The target is the putative mRNA interferase YoeB from bacteria.

Target sequence: MMYSLEFTSSAIEDLKWLKKTDQNAYKKVQKLLLELIEHPTTGTGKPELKKYNLSGLYSRRITQKHRLVYQINGETVNVLVLSAAGHYDDK

Starting nanobody sequence, numbered sequentially along the chain: QVQLVESGGGMVQPGGSLRLSCAASGFTFSDYFMAWVRRAPGKGPEWVSTISEVIDMIYYADSVKGRFTISRDNAKNTLYLQMNSLKPEDTALYYCARARGIFPPDSISGLDYWGQGTQVTVSS

The predicted pose of the binder on its target:
């Protein structure tokens, strides 16, 4: 089953920023996005269902500095990418 | 004020090639995901390919992989579709379309502006 990816304005800004400032992270996030299209809950980057104020969201490790944060809607077969830079939640 | 104008369609025999162009204006071309969509006679729209500079990703429908190549020239604000090894089932009206932050391999739901289309007819 293939998912559509949707990007918030913030996620697009993060991706543009990574492209300019951190090529290693940028290449990694491209690979993760391809995985989300085919299997959004499994794969590389240690997919993790978040809790507390991020409840219902998934994260994957891009690098030590950056996380990919996204929401899966199985009913519409859609993944909403919320953030691609920094640590969305340290606590 | 957003305009997308397709050109380069025509009649070609099976196995032939065509190159479609889409001239874009009224927006910052490099900030958007751009797509080709086609509508065959009597059918609904079918997504063909998407390109995004934001994520440097290109994706194709399975039916065109290996035969079609999407590309763009940001200096000319132009999107291209090189179509090789054309088949009769590729006969369709081909549209250039703009997407706002959606990358759907099989979906047209994120396309907010469409051109008028250019006709491609593959027939012997």
């Amino acid at each position: 089953m293939m998912y559509s990816l949707e990007f918030t304005s913030s996620a697009i800004e993060d991706l543009k920023w990574l492209k300019k400032t951190d090529q290693n992270a940028y290449k990694k996030v491209q690979k993760l996005l391809l995985e989300l299209i085919e299997h959004p809950t499994t794969g590389t980057g240690k997919p993790e269902l978040k809790k507390y104020n991020l409840s219902g969201l998934y994260s994957r490790r891009i690098t030590q500095k950056h996380r990919l944060v996204y929401q899966i809607n199985g009913e519409t077969v859609n993944v909403l990418v919320l953030s691609a830079a920094g640590h969305y939640d340290d606590k | 004020q957003v305009q997308l104008v397709e050109s380069g369609g025509g009649m070609v025999q099976p196995g032939g090639s065509l190159r479609l162009s889409c001239a874009a204006s009224g927006f910052t071309f490099s900030d958007y995901f751009m797509a080709w969509v086609r509508r065959a006679p009597g059918k609904g729209p079918e997504w063909v390919s998407t390109i995004s500079e934001v994520i440097d990703m290109i994706y194709y429908a399975d039916s065109v992989k290996g035969r079609f190549t999407i590309s763009r020239d940001n200096a000319k604000n132009t999107l291209y579709l090189q179509m090789n090894s054309l088949k009769p089932e590729d006969t369709a009206l081909y549209y250039c379309a703009r997407a706002r932050g959606i990358f759907p391999p099989d979906s047209i739901s994120g396309l907010d502006y469409w051109g008028q289309g250019t006709q491609v007819t593959v027939s012997s």

All structures and binding outcomes here are computational predictions, and none has been measured.

## Round 1: F33Y

The swap F33Y, in the binder's CDR1, gives a far poorer predicted binder. F33 rests against target F7, and with tyrosine there the nanobody can no longer be placed reliably on the target. Tyrosine adds only a hydroxyl, so the site probably lacks either the room or a polar partner for it. The starting design remains the reference, the best design so far and the basis for the next round.

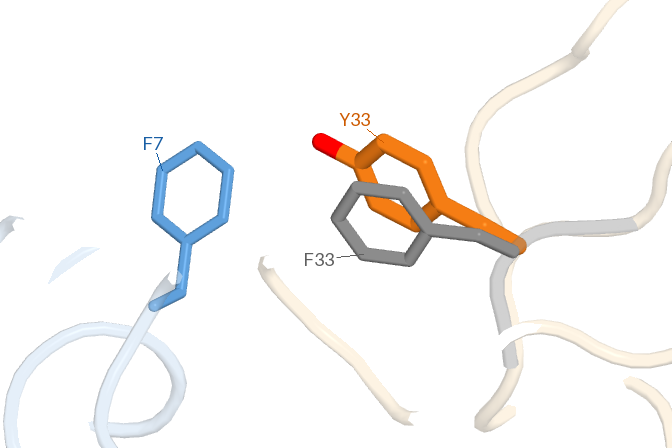
F33Y beside target F7, overlaid on the earlier design's pose, with the old side chain gray, the new one orange and the target blue. Here and below, any dashes link polar atoms that lie close in one sampled model; the description keeps to bonds found in a majority of the models.

## Round 2: S107P

S107P, in CDR3, is computed to be favorable and joins the reference. The serine only grazes target S4, and the proline makes no lasting contact. The gains lie elsewhere: binder S30 hydrogen-bonds to target K16, binder D31 meets target I12, and binder P104 meets target M2. Proline restricts the backbone, so it may hold the loop in a shape that seats the whole nanobody better.

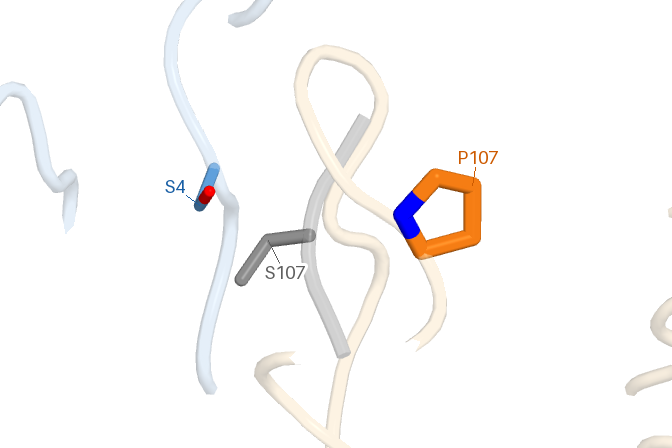
S107P shown with target S4.

## Round 3: I55D

In CDR2, I55D is computed to be strongly unfavorable and is dropped. I55 has a backbone hydrogen bond with target Q30, whereas the aspartate variant has no dependable binding pose. The position lies near target F7, L15 and L33, and burying a charge among such nonpolar side chains is likely to be costly.

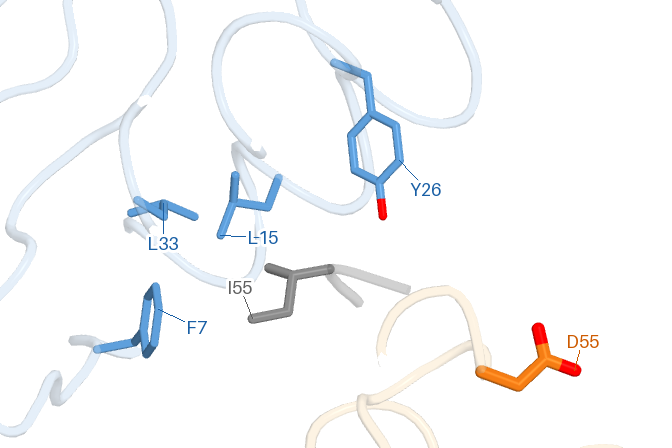
I55D overlaid on the earlier pose, with target F7, L15, Y26 and L33.

## Round 4: F103Y

The CDR3 swap F103Y leaves predicted binding about the same, so the reference keeps F103. Either ring lies against target S4 and E6, and tyrosine adds a hydrogen bond to E6. A surface hydrogen bond often just replaces one made with water, which may be why this one brings no clear gain.

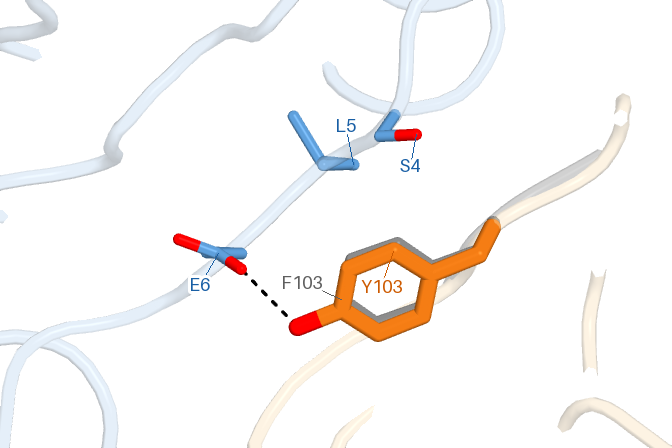
F103Y beside target S4, L5 and E6.

## Round 5: G101V

With G101V in CDR3, the nanobody is a poorer predicted binder, and glycine stays. G101 skims target strand residues L5, E6 and F7. Valine presses against E6, but binder F103 loses its own contact with that residue. A branched side chain may crowd a place where the loop needs to run close to the strand.

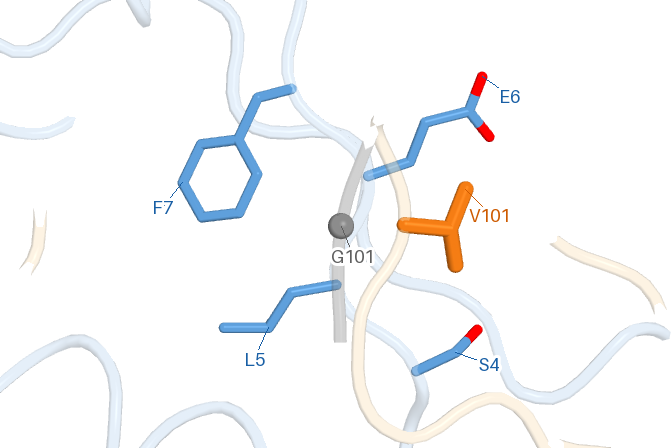
G101V alongside target S4, L5, E6 and F7.

## Round 6: R100N

R100N, also in CDR3, is computed to be unfavorable and is not kept. Both residues make a main-chain hydrogen bond with the backbone of target F7, but asparagine lacks arginine's hydrogen bond to target S9. The salt bridge between binder E53 and target K19 disappears too. Asparagine is polar, yet it may be too short to reach S9.

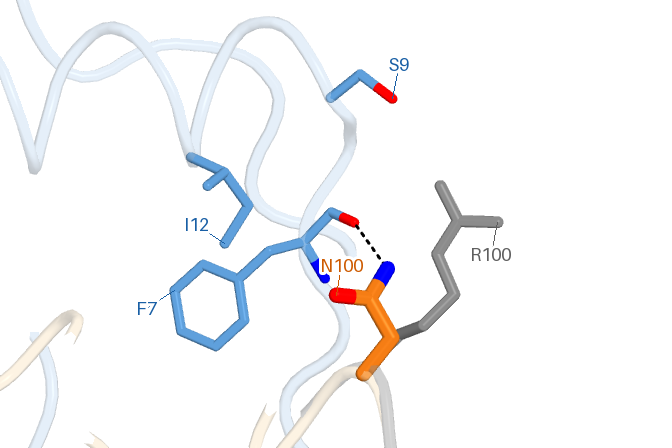
R100N with target F7, S9 and I12.

## Round 7: I55L and P104F

Together, I55L in CDR2 and P104F in CDR3 make a better predicted binder, and both enter the reference. L55 preserves the backbone hydrogen bond with target Q30 and settles against target F7 and L33. F104 covers target M2 and I37, as proline does, and adds a backbone hydrogen bond with target S4. Binder D56 loses its hydrogen bond to target Y26.

Leucine's shape may fit the nonpolar patch better, and replacing proline frees a backbone NH for bonding. Either could help, and this round cannot separate them.

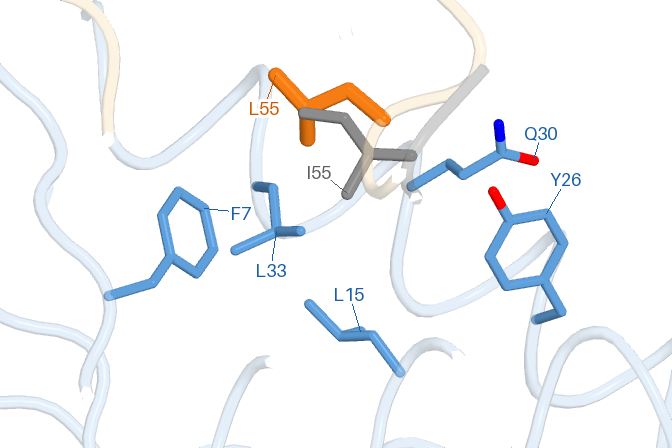
I55L among target F7, L15, Y26, Q30 and L33.

## Round 8: F104I

Predicted binding hardly moves with F104I in CDR3, and F104 is retained. Isoleucine still touches target M2 and keeps the backbone hydrogen bond with target S4. It gives up target I37, while binder F103 comes away from S4. Neither those contacts nor an aromatic ring at binder position 104 appears essential.

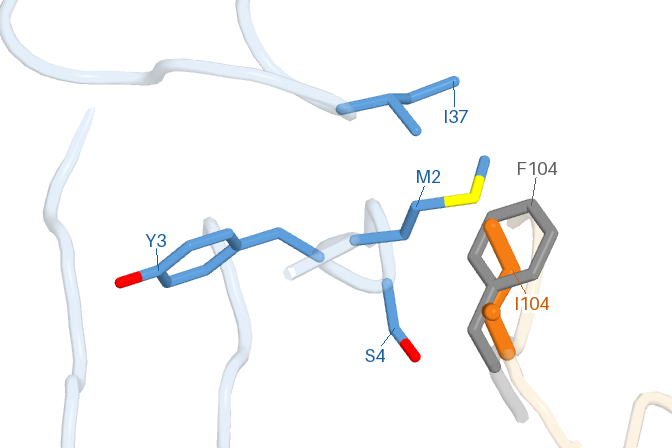
F104I with target M2, Y3, S4 and I37.

## Round 9: F104Q

F104Q, a polar swap at the same position, is computed to be roughly neutral and leaves the reference unchanged. Glutamine lies along target M2 and Y3 instead of M2 and I37, and binder F103 again loses target S4. Phenylalanine, isoleucine and glutamine all keep the backbone hydrogen bond with S4, suggesting that the main chain matters more here than the side chain.

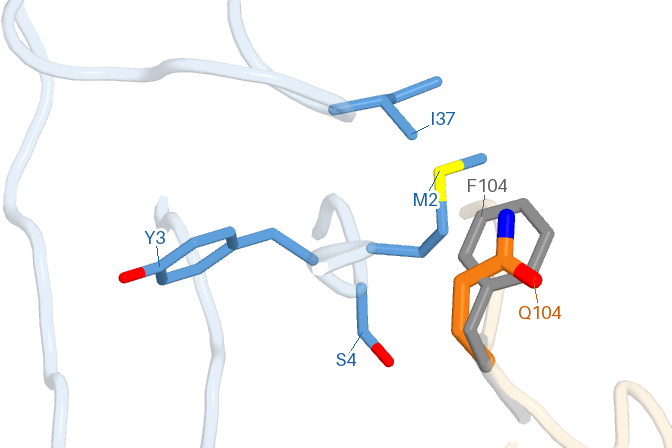
F104Q near target M2, Y3, S4 and I37.

## Round 10: F103Y

Made on the current reference, the CDR3 swap F103Y gives an about equally good predicted binder and is not adopted. Tyrosine stays against target E6 and hydrogen-bonds to it, but loses phenylalanine's contact with target S4. As in round 4, an added hydrogen bond does not translate into an advantage.

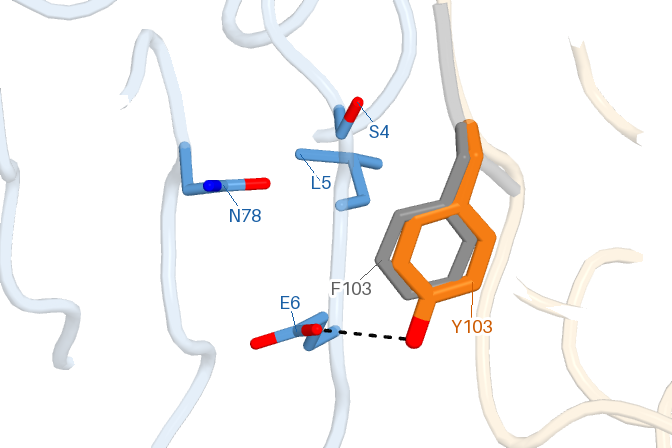
F103Y with target S4, L5, E6 and N78.

## Round 11: F103K

At the same position, F103K yields a poorer predicted binder, so phenylalanine stays. Lysine lies against target E6 and forms a salt bridge with it, but the contact with target S4 goes, and binder F104 loses target I37. Similar losses are tolerated in rounds 8 to 10. More plausibly, an exposed ion pair does not repay the cost of replacing a rigid ring with a flexible, well-hydrated chain.

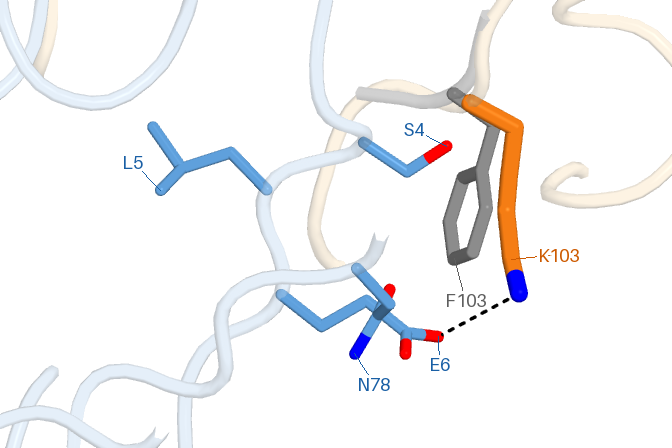
F103K beside target S4, L5, E6 and N78.

## Round 12: R100I

The CDR3 swap R100I is computed to be unfavorable and is discarded. Isoleucine maintains the main-chain pairing with target F7 and adds nonpolar contact with target F7 and I12, but arginine's hydrogen bond to target S9 is gone. Both replacements of R100 lose that bond and fare worse, which points to a need for a long, polar side chain.

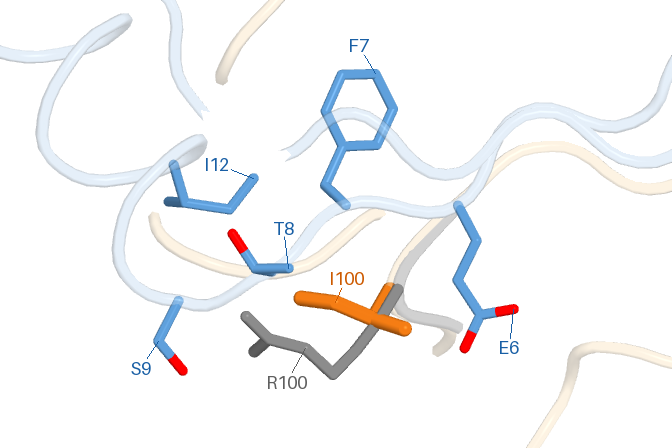
R100I with target E6, F7, T8, S9 and I12.

## Round 13: D31S

D31S, in CDR1, makes little difference to predicted binding, and the reference keeps D31. Aspartate touches target I12 and forms a salt bridge with target K16, while serine offers just a hydrogen bond to K16. A neutral polar partner for this lysine appears to be enough.

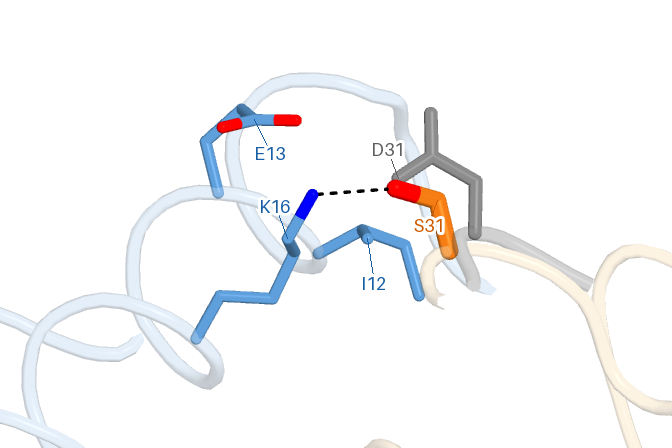
D31S near target I12, E13 and K16.

## Round 14: D31M and D56I

Combining D31M in CDR1 with D56I in CDR2 produces a much poorer predicted binder, and neither is kept. In the reference, D31 engages target I12 and K16, while D56 lightly brushes target K19, Y26 and Q30. The variant has no trustworthy pose to inspect. Removing acidic groups near the target's lysines may spoil the charge match, but each swap's share is unknown.

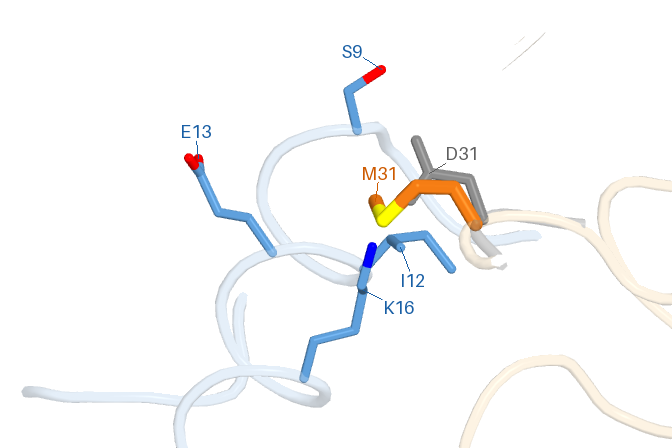
D31M overlaid on the earlier pose, with target S9, I12, E13 and K16.

## Round 15: L55T and F104I

L55T in CDR2 with F104I in CDR3 is computed to be highly unfavorable, and the reference stands. L55 sits against target F7 and L33, and F104 against target M2 and I37, but the variant cannot be positioned with confidence. Because F104I alone is neutral, suspicion falls on L55T, though a joint effect is possible. Threonine, like aspartate in round 3, may be too small and polar for this patch.

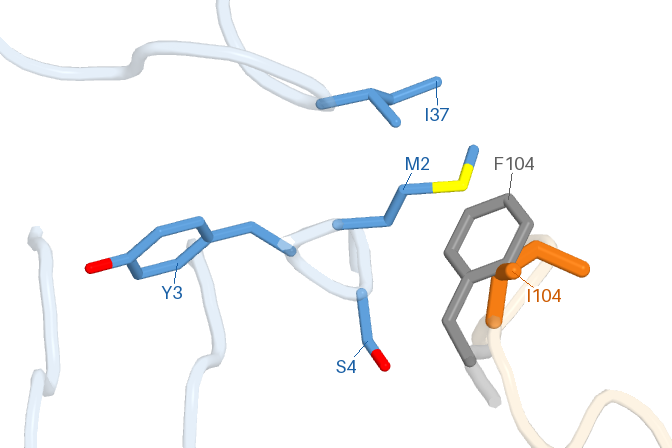
F104I overlaid on the earlier pose, with target M2, Y3, S4 and I37.

## Round 16: D31Y and G101T

The design with D31Y in CDR1 and G101T in CDR3 is a far poorer predicted binder and is set aside. Y31 leans on target E13 and K16, without aspartate's salt bridge or its contact with target I12. T101 presses on target E6, which glycine only skims. Meanwhile, binder F103 loses E6 and binder R100 loses its main-chain bond to target F7. The echo of G101V suggests crowding at the strand, although D31Y may contribute as well.

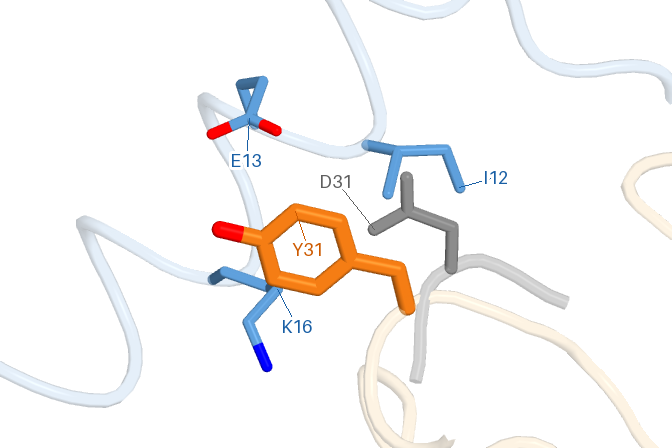
D31Y with target I12, E13 and K16.

## Round 17: L55I and S109R

L55I in CDR2 plus S109R in CDR3 leaves predicted binding roughly level, and neither is carried forward. Isoleucine keeps the backbone hydrogen bond with target Q30 but loses leucine's contacts with target F7 and L33. R109 hydrogen-bonds to target S4, where serine has no persistent contact, and binder D56 regains its bond to target Y26. Gains and losses may cancel, or each may simply be small.

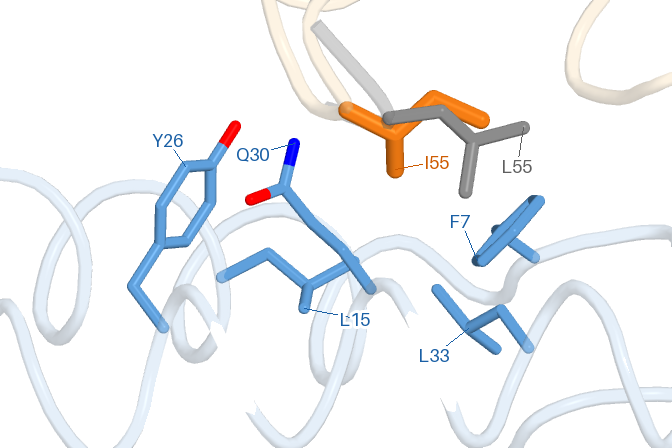
L55I among target F7, L15, Y26, Q30 and L33.

## Round 18: S52F

S52F, in CDR2, gives a better predicted binder and becomes part of the reference. Serine has no stable contact with the target, whereas phenylalanine reaches target I12. Its neighbors adjust: binder L55 gains target L15 and binder D56 hydrogen-bonds to target Y26, while binder V54 leaves I12 and binder M57 leaves target L34. Covering a nonpolar helix residue with a broad ring probably helps to outweigh those losses.

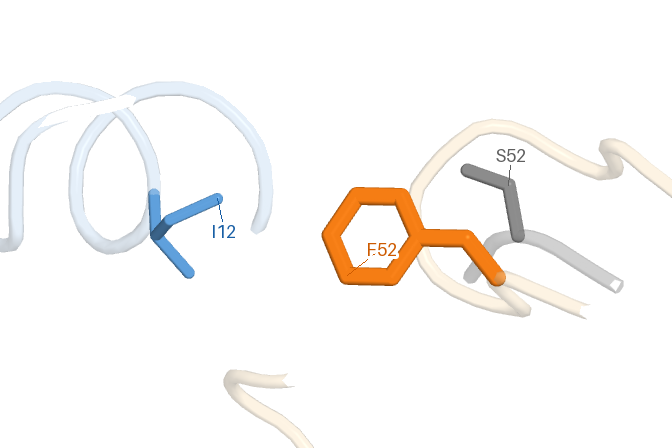
S52F beside target I12.

## Round 19: D31A

In CDR1, D31A is computed to be unfavorable, so aspartate remains. Alanine makes only glancing contact with target I12 and cannot form the salt bridge with target K16. Serine is nearly as small but bonds to K16 and is tolerated, so the missing polar interaction is the likely cause.

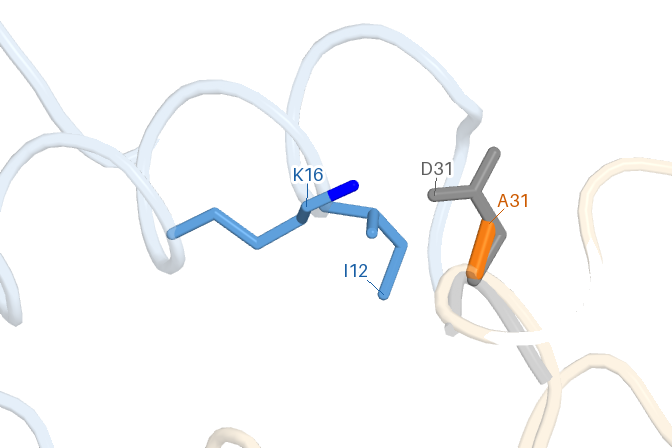
D31A with target I12 and K16.

## What the predictions favor

The best design overall carries S52F, I55L, P104F and S107P. It is a far better predicted binder than the starting nanobody, although confidence in its modelled interface is only moderate.

Final sequence: QVQLVESGGGMVQPGGSLRLSCAASGFTFSDYFMAWVRRAPGKGPEWVSTIFEVLDMIYYADSVKGRFTISRDNAKNTLYLQMNSLKPEDTALYYCARARGIFFPDPISGLDYWGQGTQVTVSS

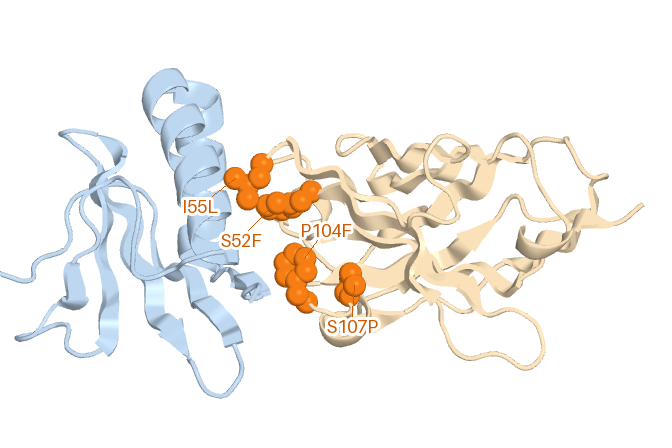
The whole final complex, with the target pale blue, the binder pale orange and the side chains that differ from the start as orange spheres.

Along the target strand from S4 to F7, the predictions favor close backbone pairing with CDR3. Binder R100 and I102 bond to the main chain of target F7 and L5 respectively, and binder F104 has a backbone bond with target S4. The preferred loop has arginine at 100 to reach target S9, glycine at 101, an aromatic ring at 103 and proline at 107, which probably helps through loop shape. Binder position 104 accepts aromatic, aliphatic or polar side chains.

Over target F7, I12, L15 and L33, the predictions favor a nonpolar cover, supplied by binder F33, F52, V54 and L55. At the edge of this patch they favor polar partners: aspartate or serine at binder position 31 for target K16, and, in the final model, binder D56 for target K19 and Y26.

The changes to avoid in the binder, by these predictions, are a hydroxyl on the ring at 33, a charged or small polar residue at 55, a branched residue at 101, lysine at 103, and swaps at 31 or 100 that give up the polar bonds to target K16 or S9.